# Designing a minibinder against a YdhG-like protein

The target is a YdhG-like domain-containing protein from unclassified Candidatus Saccharibacteria.

Target sequence: MHPLRPKVENIDEYLKLFPSDTQEKLEQIRTLIKESAPDTTETISYAIPCYKLGKKPVIYFAGYEKHVGIYPLPHNIDEAFEKELSSYVAGKGTLKFMLDQPLPIALIKKVILHKYAEAARNT

Starting binder sequence: GEEELKKMDAEDLLSILITAKVYPNPSKSIVENLALIFKNPKKLKELAKVVGMNPKELKEHIKEILKRIYSQ

Structure prediction before any mutation:
């Protein structure tokens, strides 16, 4: 995330802040969320893309110079799922996906479905 | 790798702010939220508790992150 970039009103404007290669990866994530969690709405929160179910944040994502990030880490996952994610966990709460690698689409979809299910259980 | 040896960065603090909801001002950027937390002892203490850091250490961390961002 570049902290001095202009404020944006929506995800379309946010994507335009990035080079085309990065934009493509961010759009892949956006598409996966729309397909996997269709009842969610897009917004900008903390100046980054966010999808909400009602008022509940479900998932955030952001572009950086060399990676994209997905936030927060999923909770209450089994050991097998935790193992699948382990090489992508960075710092205290980031799933980090390097831009020079293809996105692990099936894994990201699994994360989205899990987060969507968590949010839906409390509604 | 090298990221494992580095101090907590702004993205790390973003993920913590999102998780902890310590100072959720969704109309502001992460940098703006960090700056507000830096100036607010109560919020600084709340965040420090969540991340398991001494508030003084966390304040120095935020200061370093803000310095790196504004020196680019």
């Amino acid at each position: 995330m570049h902290p001095l970039r202009p404020k944006v009103e929506n995800i379309d404007e946010y994507l335009k802040l990035f080079p085309s290669d990065t934009q493509e990866k961010l759009e892949q994530i956006r598409t996966l969320i729309k397909e996997s969690a269709p009842d969610t709405t897009e917004t900008i929160s903390y100046a980054i893309p966010c999808y909400k179910l009602g008022k509940k944040p479900v998932i955030y994502f952001a572009g950086y110079e060399k990676h994209v990030g997905i936030y927060p880490l999923p909770h209450n996952i089994d050991e097998a799922f935790e193992k699948e994610l382990s090489s992508y966990v960075a710092g205290k709460g980031t799933l980090k996906f390097m831009l020079d690698q293809p996105l692990p689409i099936a894994l990201i979809k699994k994360v989205i479905l899990h987060k969507y299910a968590e949010a839906a259980r409390n509604t | 790798g090298e990221e494992e040896l580095k101090k907590m960065d702004a993205e790390d603090l973003l993920s913590i702010l999102i998780t902890a909801k310590v100072y959720p001002n969704p109309s502001k950027s992460i940098v703006e939220n960090l700056a507000l937390i830096f100036k607010n002892p109560k919020k600084l203490k709340e965040l420090a508790k969540v991340v398991g850091m001494n508030p003084k250490e966390l304040k120095e961390h935020i200061k370093e992150i803000l310095k790196r961002i504004y020196s680019q």

All structures and binding outcomes described here are computed predictions, and none has been measured.

## S15Q and Y70V

The first variant lengthens a small polar residue in binder helix 2 with S15Q and removes an aromatic ring from helix 5 with Y70V. The starting design has no reliable placement on the target, so neither original residue has identifiable partners.

The pair is predicted to be deleterious. The variant cannot be placed with confidence either, which leaves the loss unexplained. The starting sequence remains the working design, the one on which the next variant is built.

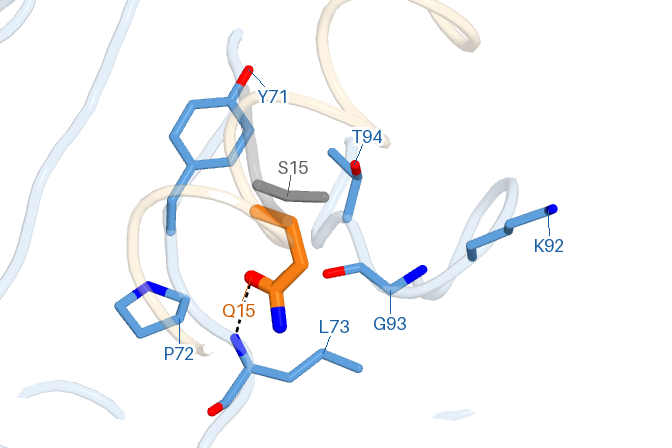
Binder change S15Q, with the old side chain in gray, the new one in orange, and target residues including Y71, G93 and T94 in blue. Dashes in these pictures mark polar contacts in a single prediction; the text follows the consensus of the predictions, so the two can differ.

## E3R and S27T

E3R reverses a charge in binder helix 1, while S27T adds a methyl group to a loop residue. No contacts can be assigned to the old side chains.

Together the changes are predicted to be neutral. The binder's position remains uncertain, and neither change is kept.

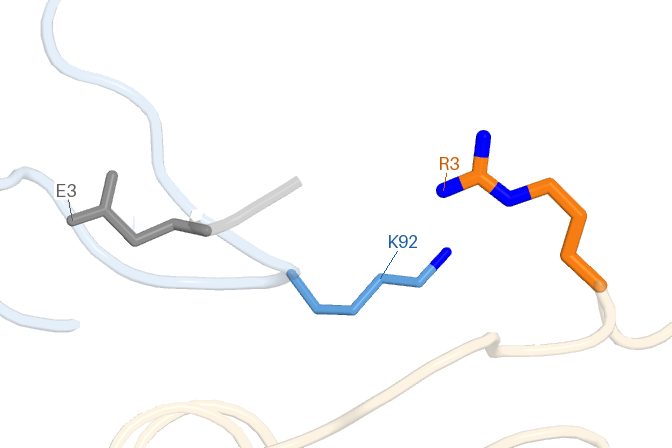
E3R beside target K92, with the old binder laid onto the new pose.

## E32Y and Q72K

In binder helix 3, E32Y exchanges an acid for an aromatic ring, and Q72K puts a positive side chain at the end of the chain. What the original residues touch is unknown.

This variant ranks about the same as the working design and is set aside. It too lacks a dependable binding geometry.

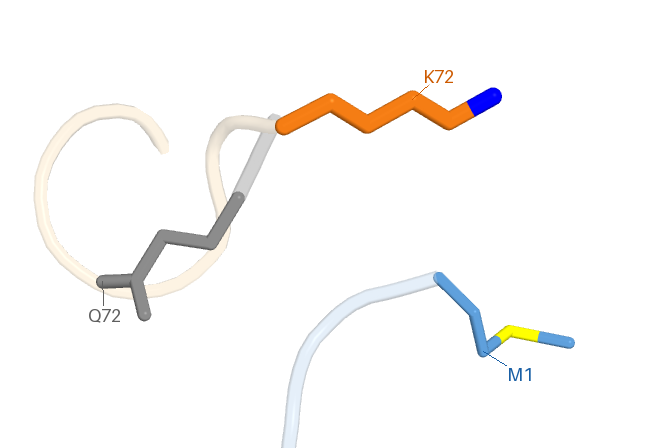
Q72K and target M1, with the old binder superimposed on the new pose.

## E11A and L14V

Both changes shorten side chains in binder helix 2: E11A removes a carboxylate, and L14V trims a hydrophobic residue. Neither position has an established partner in the working design.

The result is a predicted loss, and the changes are dropped. There is no trustworthy complex to explain it. Valine generally suits helices less well than leucine, but its effect cannot be separated from that of the alanine.

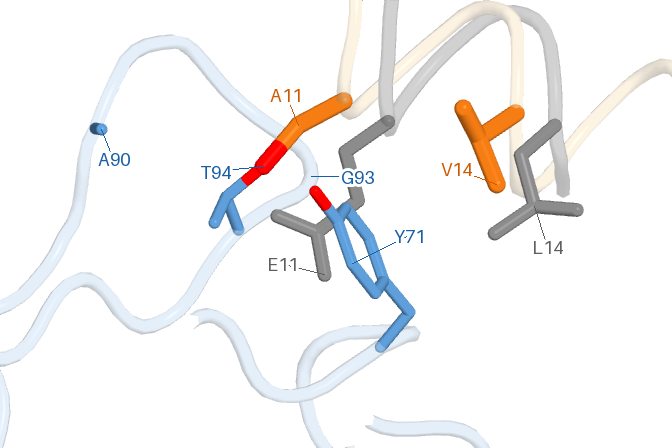
E11A and L14V with target Y71, A90, G93 and T94, the old binder overlaid on the new pose.

## E11D and E32G

E11D keeps the negative charge in binder helix 2 but shortens its reach, and E32G removes a side chain from helix 3. The contacts of both glutamates are undetermined.

The variant ranks worse and is discarded. Its placement is again unreliable. Either the shorter acid or the tendency of glycine to loosen a helix could be responsible.

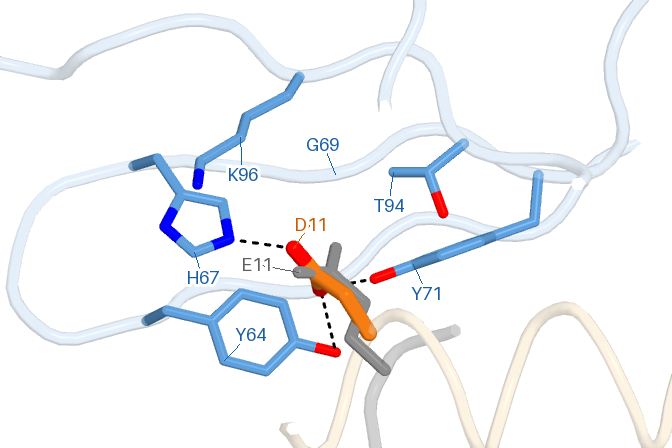
E11D with target residues including Y64, H67 and Y71.

## L14A and Y23R

L14A cuts a leucine in binder helix 2 back to a methyl group, and Y23R replaces a ring in the following loop with a flexible, positive side chain. Neither old residue can be matched to a part of the target.

These changes are predicted to impair binding, so the starting sequence stays in place. Both remove nonpolar surface, but without a credible pose no specific contact accounts for the result.

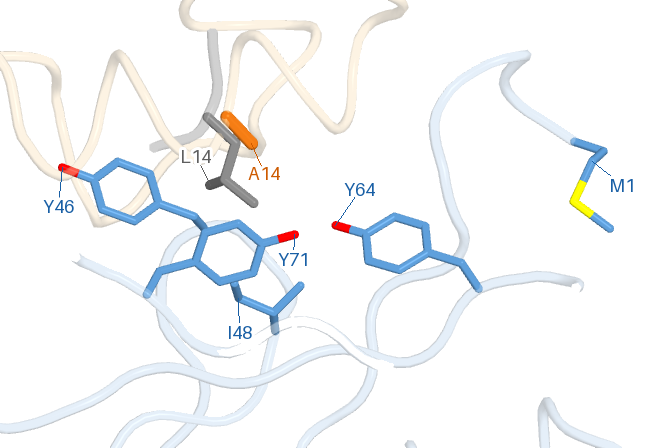
L14A with target residues including Y46, I48, Y64 and Y71.

## K21H

Near the end of binder helix 2, K21H replaces a long, charged side chain with a compact imidazole ring. The lysine has no defined contacts.

This single change brings a large predicted gain. The binder now adopts a confident pose, in which its H21 lies against target Y46 and forms a hydrogen bond with it. Histidine offers both a flat face and polar nitrogens, a plausible match for the ring and hydroxyl of tyrosine. Because nothing else is altered, the gain belongs to K21H, and the variant becomes the working design.

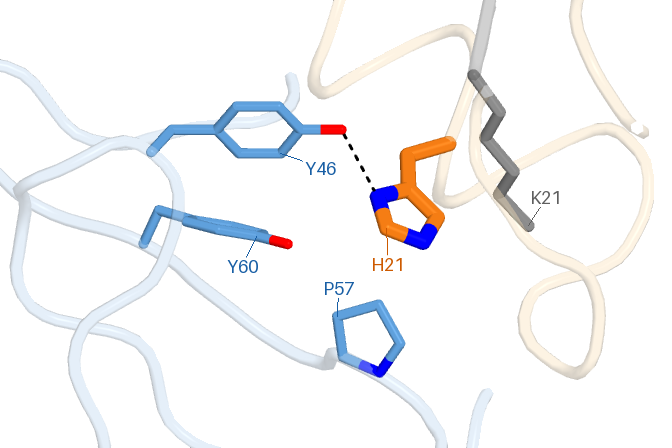
K21H with target Y46, P57 and Y60.

## L17K and G52Q

L17K introduces a charge in binder helix 2, where the leucine only grazes target Y46. G52Q adds a polar side chain to the loop after helix 4, where the glycine has marginal contact with target K92.

The variant ranks far better, and both changes enter the working design. Binder K17 rests against target Y46 and hydrogen bonds to it. Binder Q52 forms a hydrogen bond to the backbone of target R5 and lies against K7 and A47.

Other contacts rearrange as well. Binder E4 and M8 meet target K92, with E4 forming a salt bridge. Meanwhile, binder L14 loses its packing against target Y46, and binder S15 loses its hydrogen bonds to the backbone of target K92 and G93. The glutamine may supply an anchor that glycine cannot, although the credit cannot be divided between the two changes.

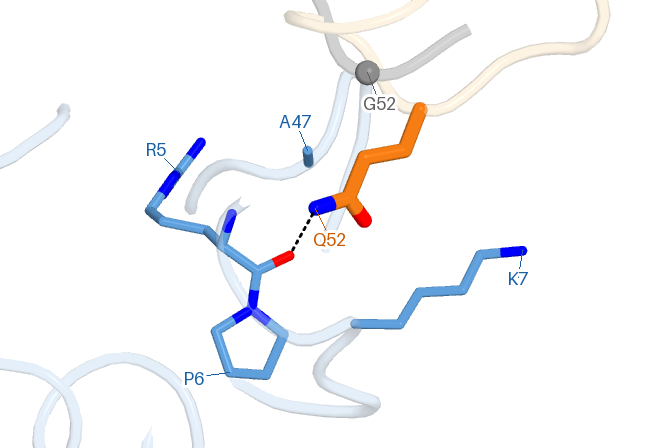
G52Q with target R5, P6, K7 and A47, the old binder laid onto the new pose.

## I16R and N33L

I16R places a positive charge in binder helix 2, where the isoleucine sits against target K92. N33L makes a helix 3 position hydrophobic, replacing an asparagine that just brushes the same lysine.

A large predicted loss follows, and the working design is unchanged. Binder R16 still meets target K92, but L33 has no persistent target contact. Binder E4 and M8 also let go of that lysine, breaking the salt bridge. Repulsion between arginine and lysine is a reasonable explanation, though the leucine may contribute.

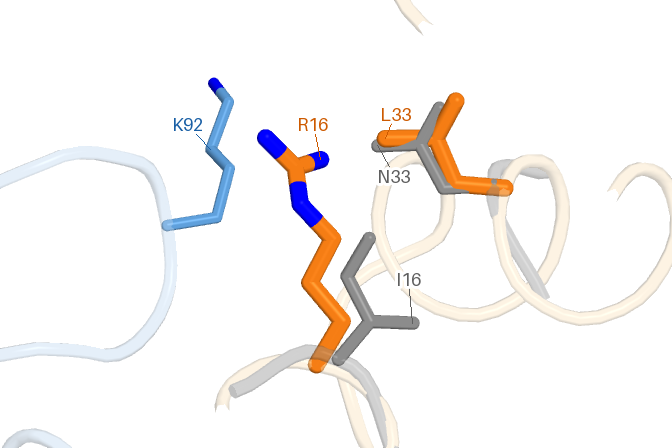
I16R and N33L with target K92.

## L14F and H21K

In binder helix 2, L14F enlarges a residue that lightly touches target Y46, I48, Y64 and Y71. H21K restores the original lysine in place of the histidine resting on target Y46.

The combination is predicted to be strongly deleterious and is not kept. Binder F14 presses against target Y46, I48 and Y71, but K21 scarcely reaches the first of these. The pose shifts, and binder E11 loses contact with target T94. Given the earlier effect of K21H alone, removal of the histidine is the likely main cause, with the bulkier phenylalanine possibly adding to the displacement.

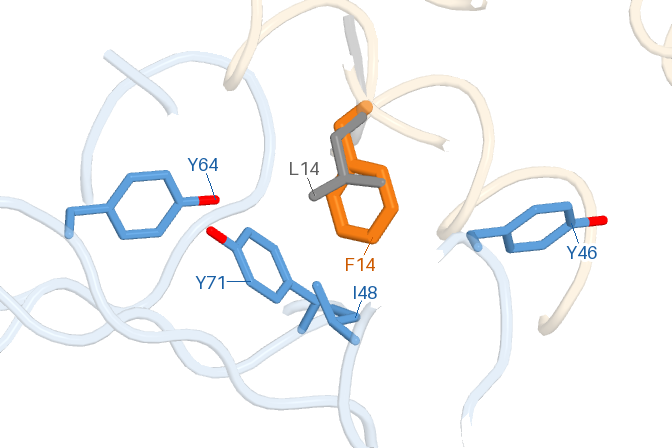
L14F with target Y46, I48, Y64 and Y71.

## K17L, V50H and V51I

K17L returns leucine to binder helix 2, replacing a lysine that both packs and hydrogen bonds with target Y46. In helix 4, V50H replaces a valine in faint contact with target Y46 and A47, and V51I extends one that already sits against Y46.

The three changes are predicted to improve binding and pass into the working design. Binder L17 and I51 both lie against target Y46, while binder H50 gains packing and a hydrogen bond with target Y64. Elsewhere, binder L14 regains its contact with Y46, and binder S29 and H61 hydrogen bond to target K92 and Y46, respectively. In exchange, binder E4 loses its packing with target K92, binder D12 its hydrogen bond to that residue's backbone, and binder E11 its contact with target T94.

The new histidine and tyrosine pairing, together with a more hydrophobic surround for Y46, probably outweighs these losses. Notice that L17K and its reversal each belong to a beneficial variant: a change that accompanies a gain need not cause it.

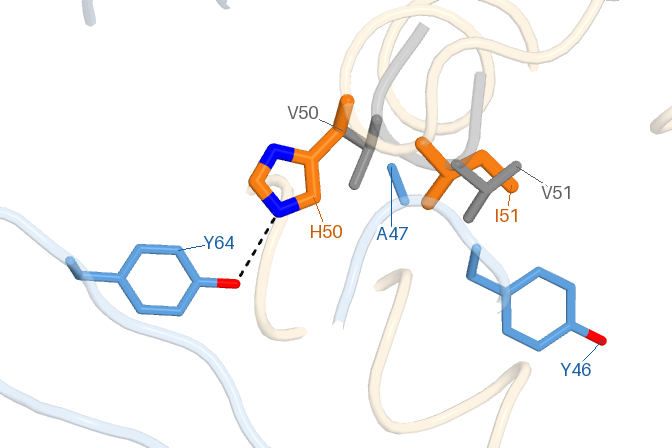
V50H and V51I with target Y46, A47 and Y64.

## S15M, S29Q and I51W

All three changes add bulk to the binder. S15M replaces a helix 2 serine nestled against target Y71 and G93, S29Q a helix 3 serine hydrogen bonded to target K92, and I51W the helix 4 isoleucine on target Y46.

The variant ranks worse and is dropped. Binder M15 keeps the serine's partners and adds target K92, whereas Q29 makes no lasting contact. Binder W51 lies against target I48 and Y64 instead of Y46. Its neighbors suffer: H50 loses its hold on target Y64, and Q52 its packing with target K7. Binder E11 gains contact with target T94 and a salt bridge to K96, apparently too little to compensate. One interpretation is that tryptophan crowds H50 away from its partner, although no change is isolated here.

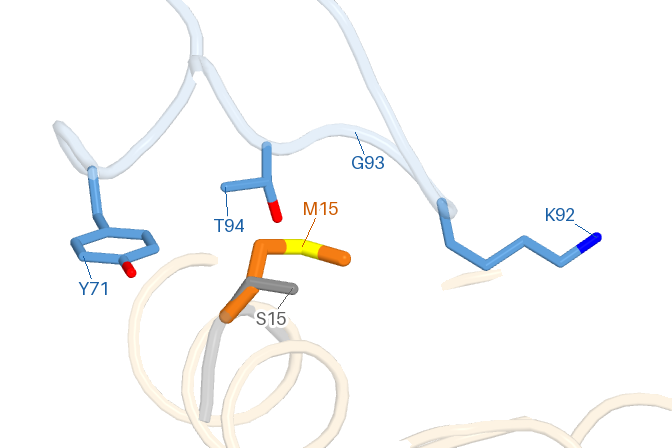
S15M with target Y71, K92, G93 and T94.

## E11W and S15L

E11W and S15L put larger hydrophobic residues on successive turns of binder helix 2. The glutamate fits against target Y64, H67 and Y71 and hydrogen bonds to H67 and Y71. The serine adjoins target Y71 and G93.

This pair is predicted to impair binding severely and is rejected. The binder can no longer be placed reliably, so the new contacts are unknown. Tryptophan cannot accept hydrogen bonds as a carboxylate does, and leucine may not fit the serine's space. This reading agrees with the earlier losses involving binder positions 11 and 15, though each included other changes.

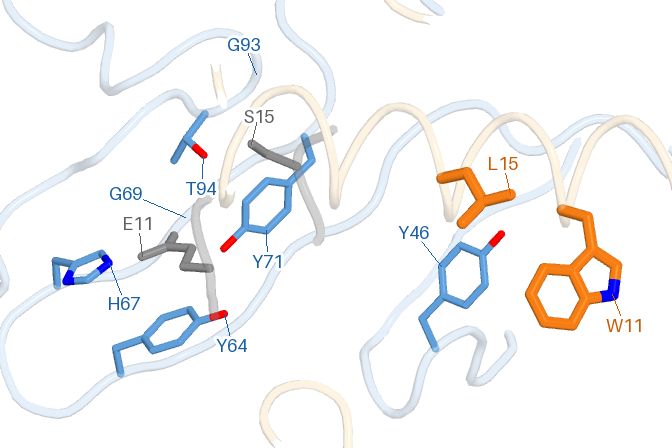
E11W and S15L laid onto the earlier design's pose, with target residues including Y64, H67, Y71 and G93.

## L17W

L17W substitutes a large indole ring for the leucine in binder helix 2 that rests on target Y46.

The change is predicted to be deleterious, and leucine stays. Binder W17 still contacts Y46, but binder L14 and I18 lose their packing with that tyrosine, and binder S15 loses target Y71. New contacts from binder E4 and D12 to target K92 do not make up the difference. The ring probably takes up room that several smaller side chains use more effectively.

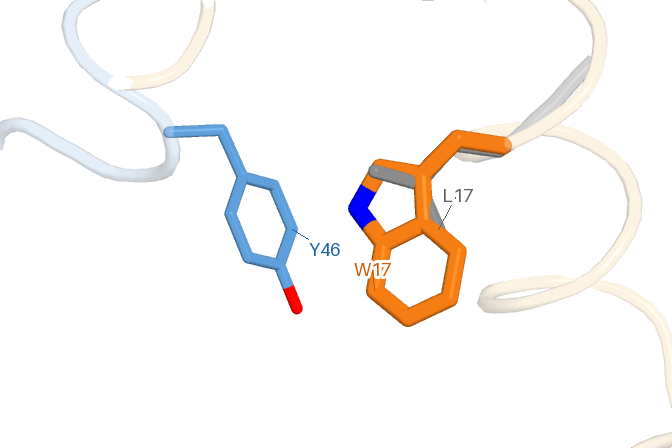
L17W with target Y46.

## N33W

In binder helix 3, N33W puts tryptophan in place of the asparagine at the fringe of target K92.

The predicted effect is neutral, and the change is not carried forward. Binder W33 and D12 now lie against K92, and binder S15 hydrogen bonds to target T94. However, S15 gives up its packing with target Y71, and binder S29 its hydrogen bond to K92. The gains and losses appear to cancel. Tolerance of a large hydrophobic residue here also suggests that arginine is the more damaging member of the earlier I16R and N33L pair.

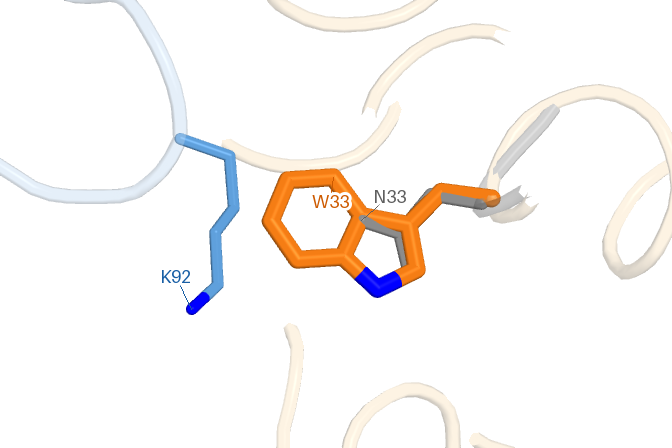
N33W with target K92.

## I51L

I51L moves the branch point of a side chain in binder helix 4 without altering its size. The isoleucine sits against target Y46.

The variant ranks about level with the working design, which keeps isoleucine. Leucine contacts the same tyrosine, suggesting that moderate size and hydrophobicity matter more here than exact shape.

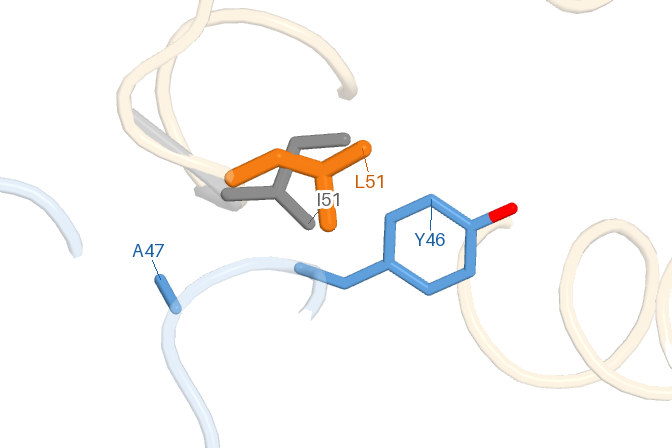
I51L with target Y46 and A47.

## The final design and what the target favors

The best design overall is the one produced by K17L, V50H and V51I. It ranks far better than the start and has a confidently predicted interface. Its net changes are K21H, V50H, V51I and G52Q.

Final binder sequence: GEEELKKMDAEDLLSILITAHVYPNPSKSIVENLALIFKNPKKLKELAKHIQMNPKELKEHIKEILKRIYSQ

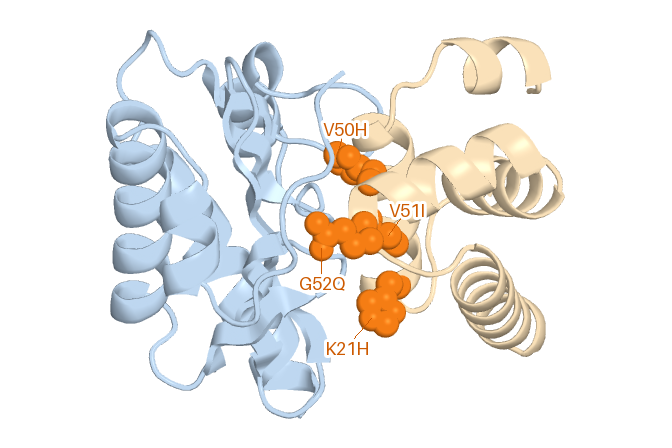
The final complex, with the target in pale blue, the binder in pale orange, and side chains that differ from the start as orange spheres.

The predictions favor a binder that surrounds target Y46 with medium-sized side chains: aliphatic residues at binder positions 14, 17, 18 and 51, and histidines at 21 and 61. H21 has the clearest individual support, and position 51 accepts either isoleucine or leucine. Binder I18, V22 and Y23 extend the packing to target P72, although these positions are not tested individually.

Around this center, the favored design uses polar groups with suitable reach. These are glutamate at binder position 11 for target H67 and Y71, histidine at 50 for target Y64, and glutamine at 52 for the backbone of target R5. A small serine at 15 fits against target Y71 and G93.

The predictions argue against lysine at binder position 21 and tryptophan at 17. With less certainty, because the changes come in combinations, they also disfavor replacing E11 or L14, enlarging S15, introducing tryptophan at 51, and placing a positive charge at 16 beside target K92.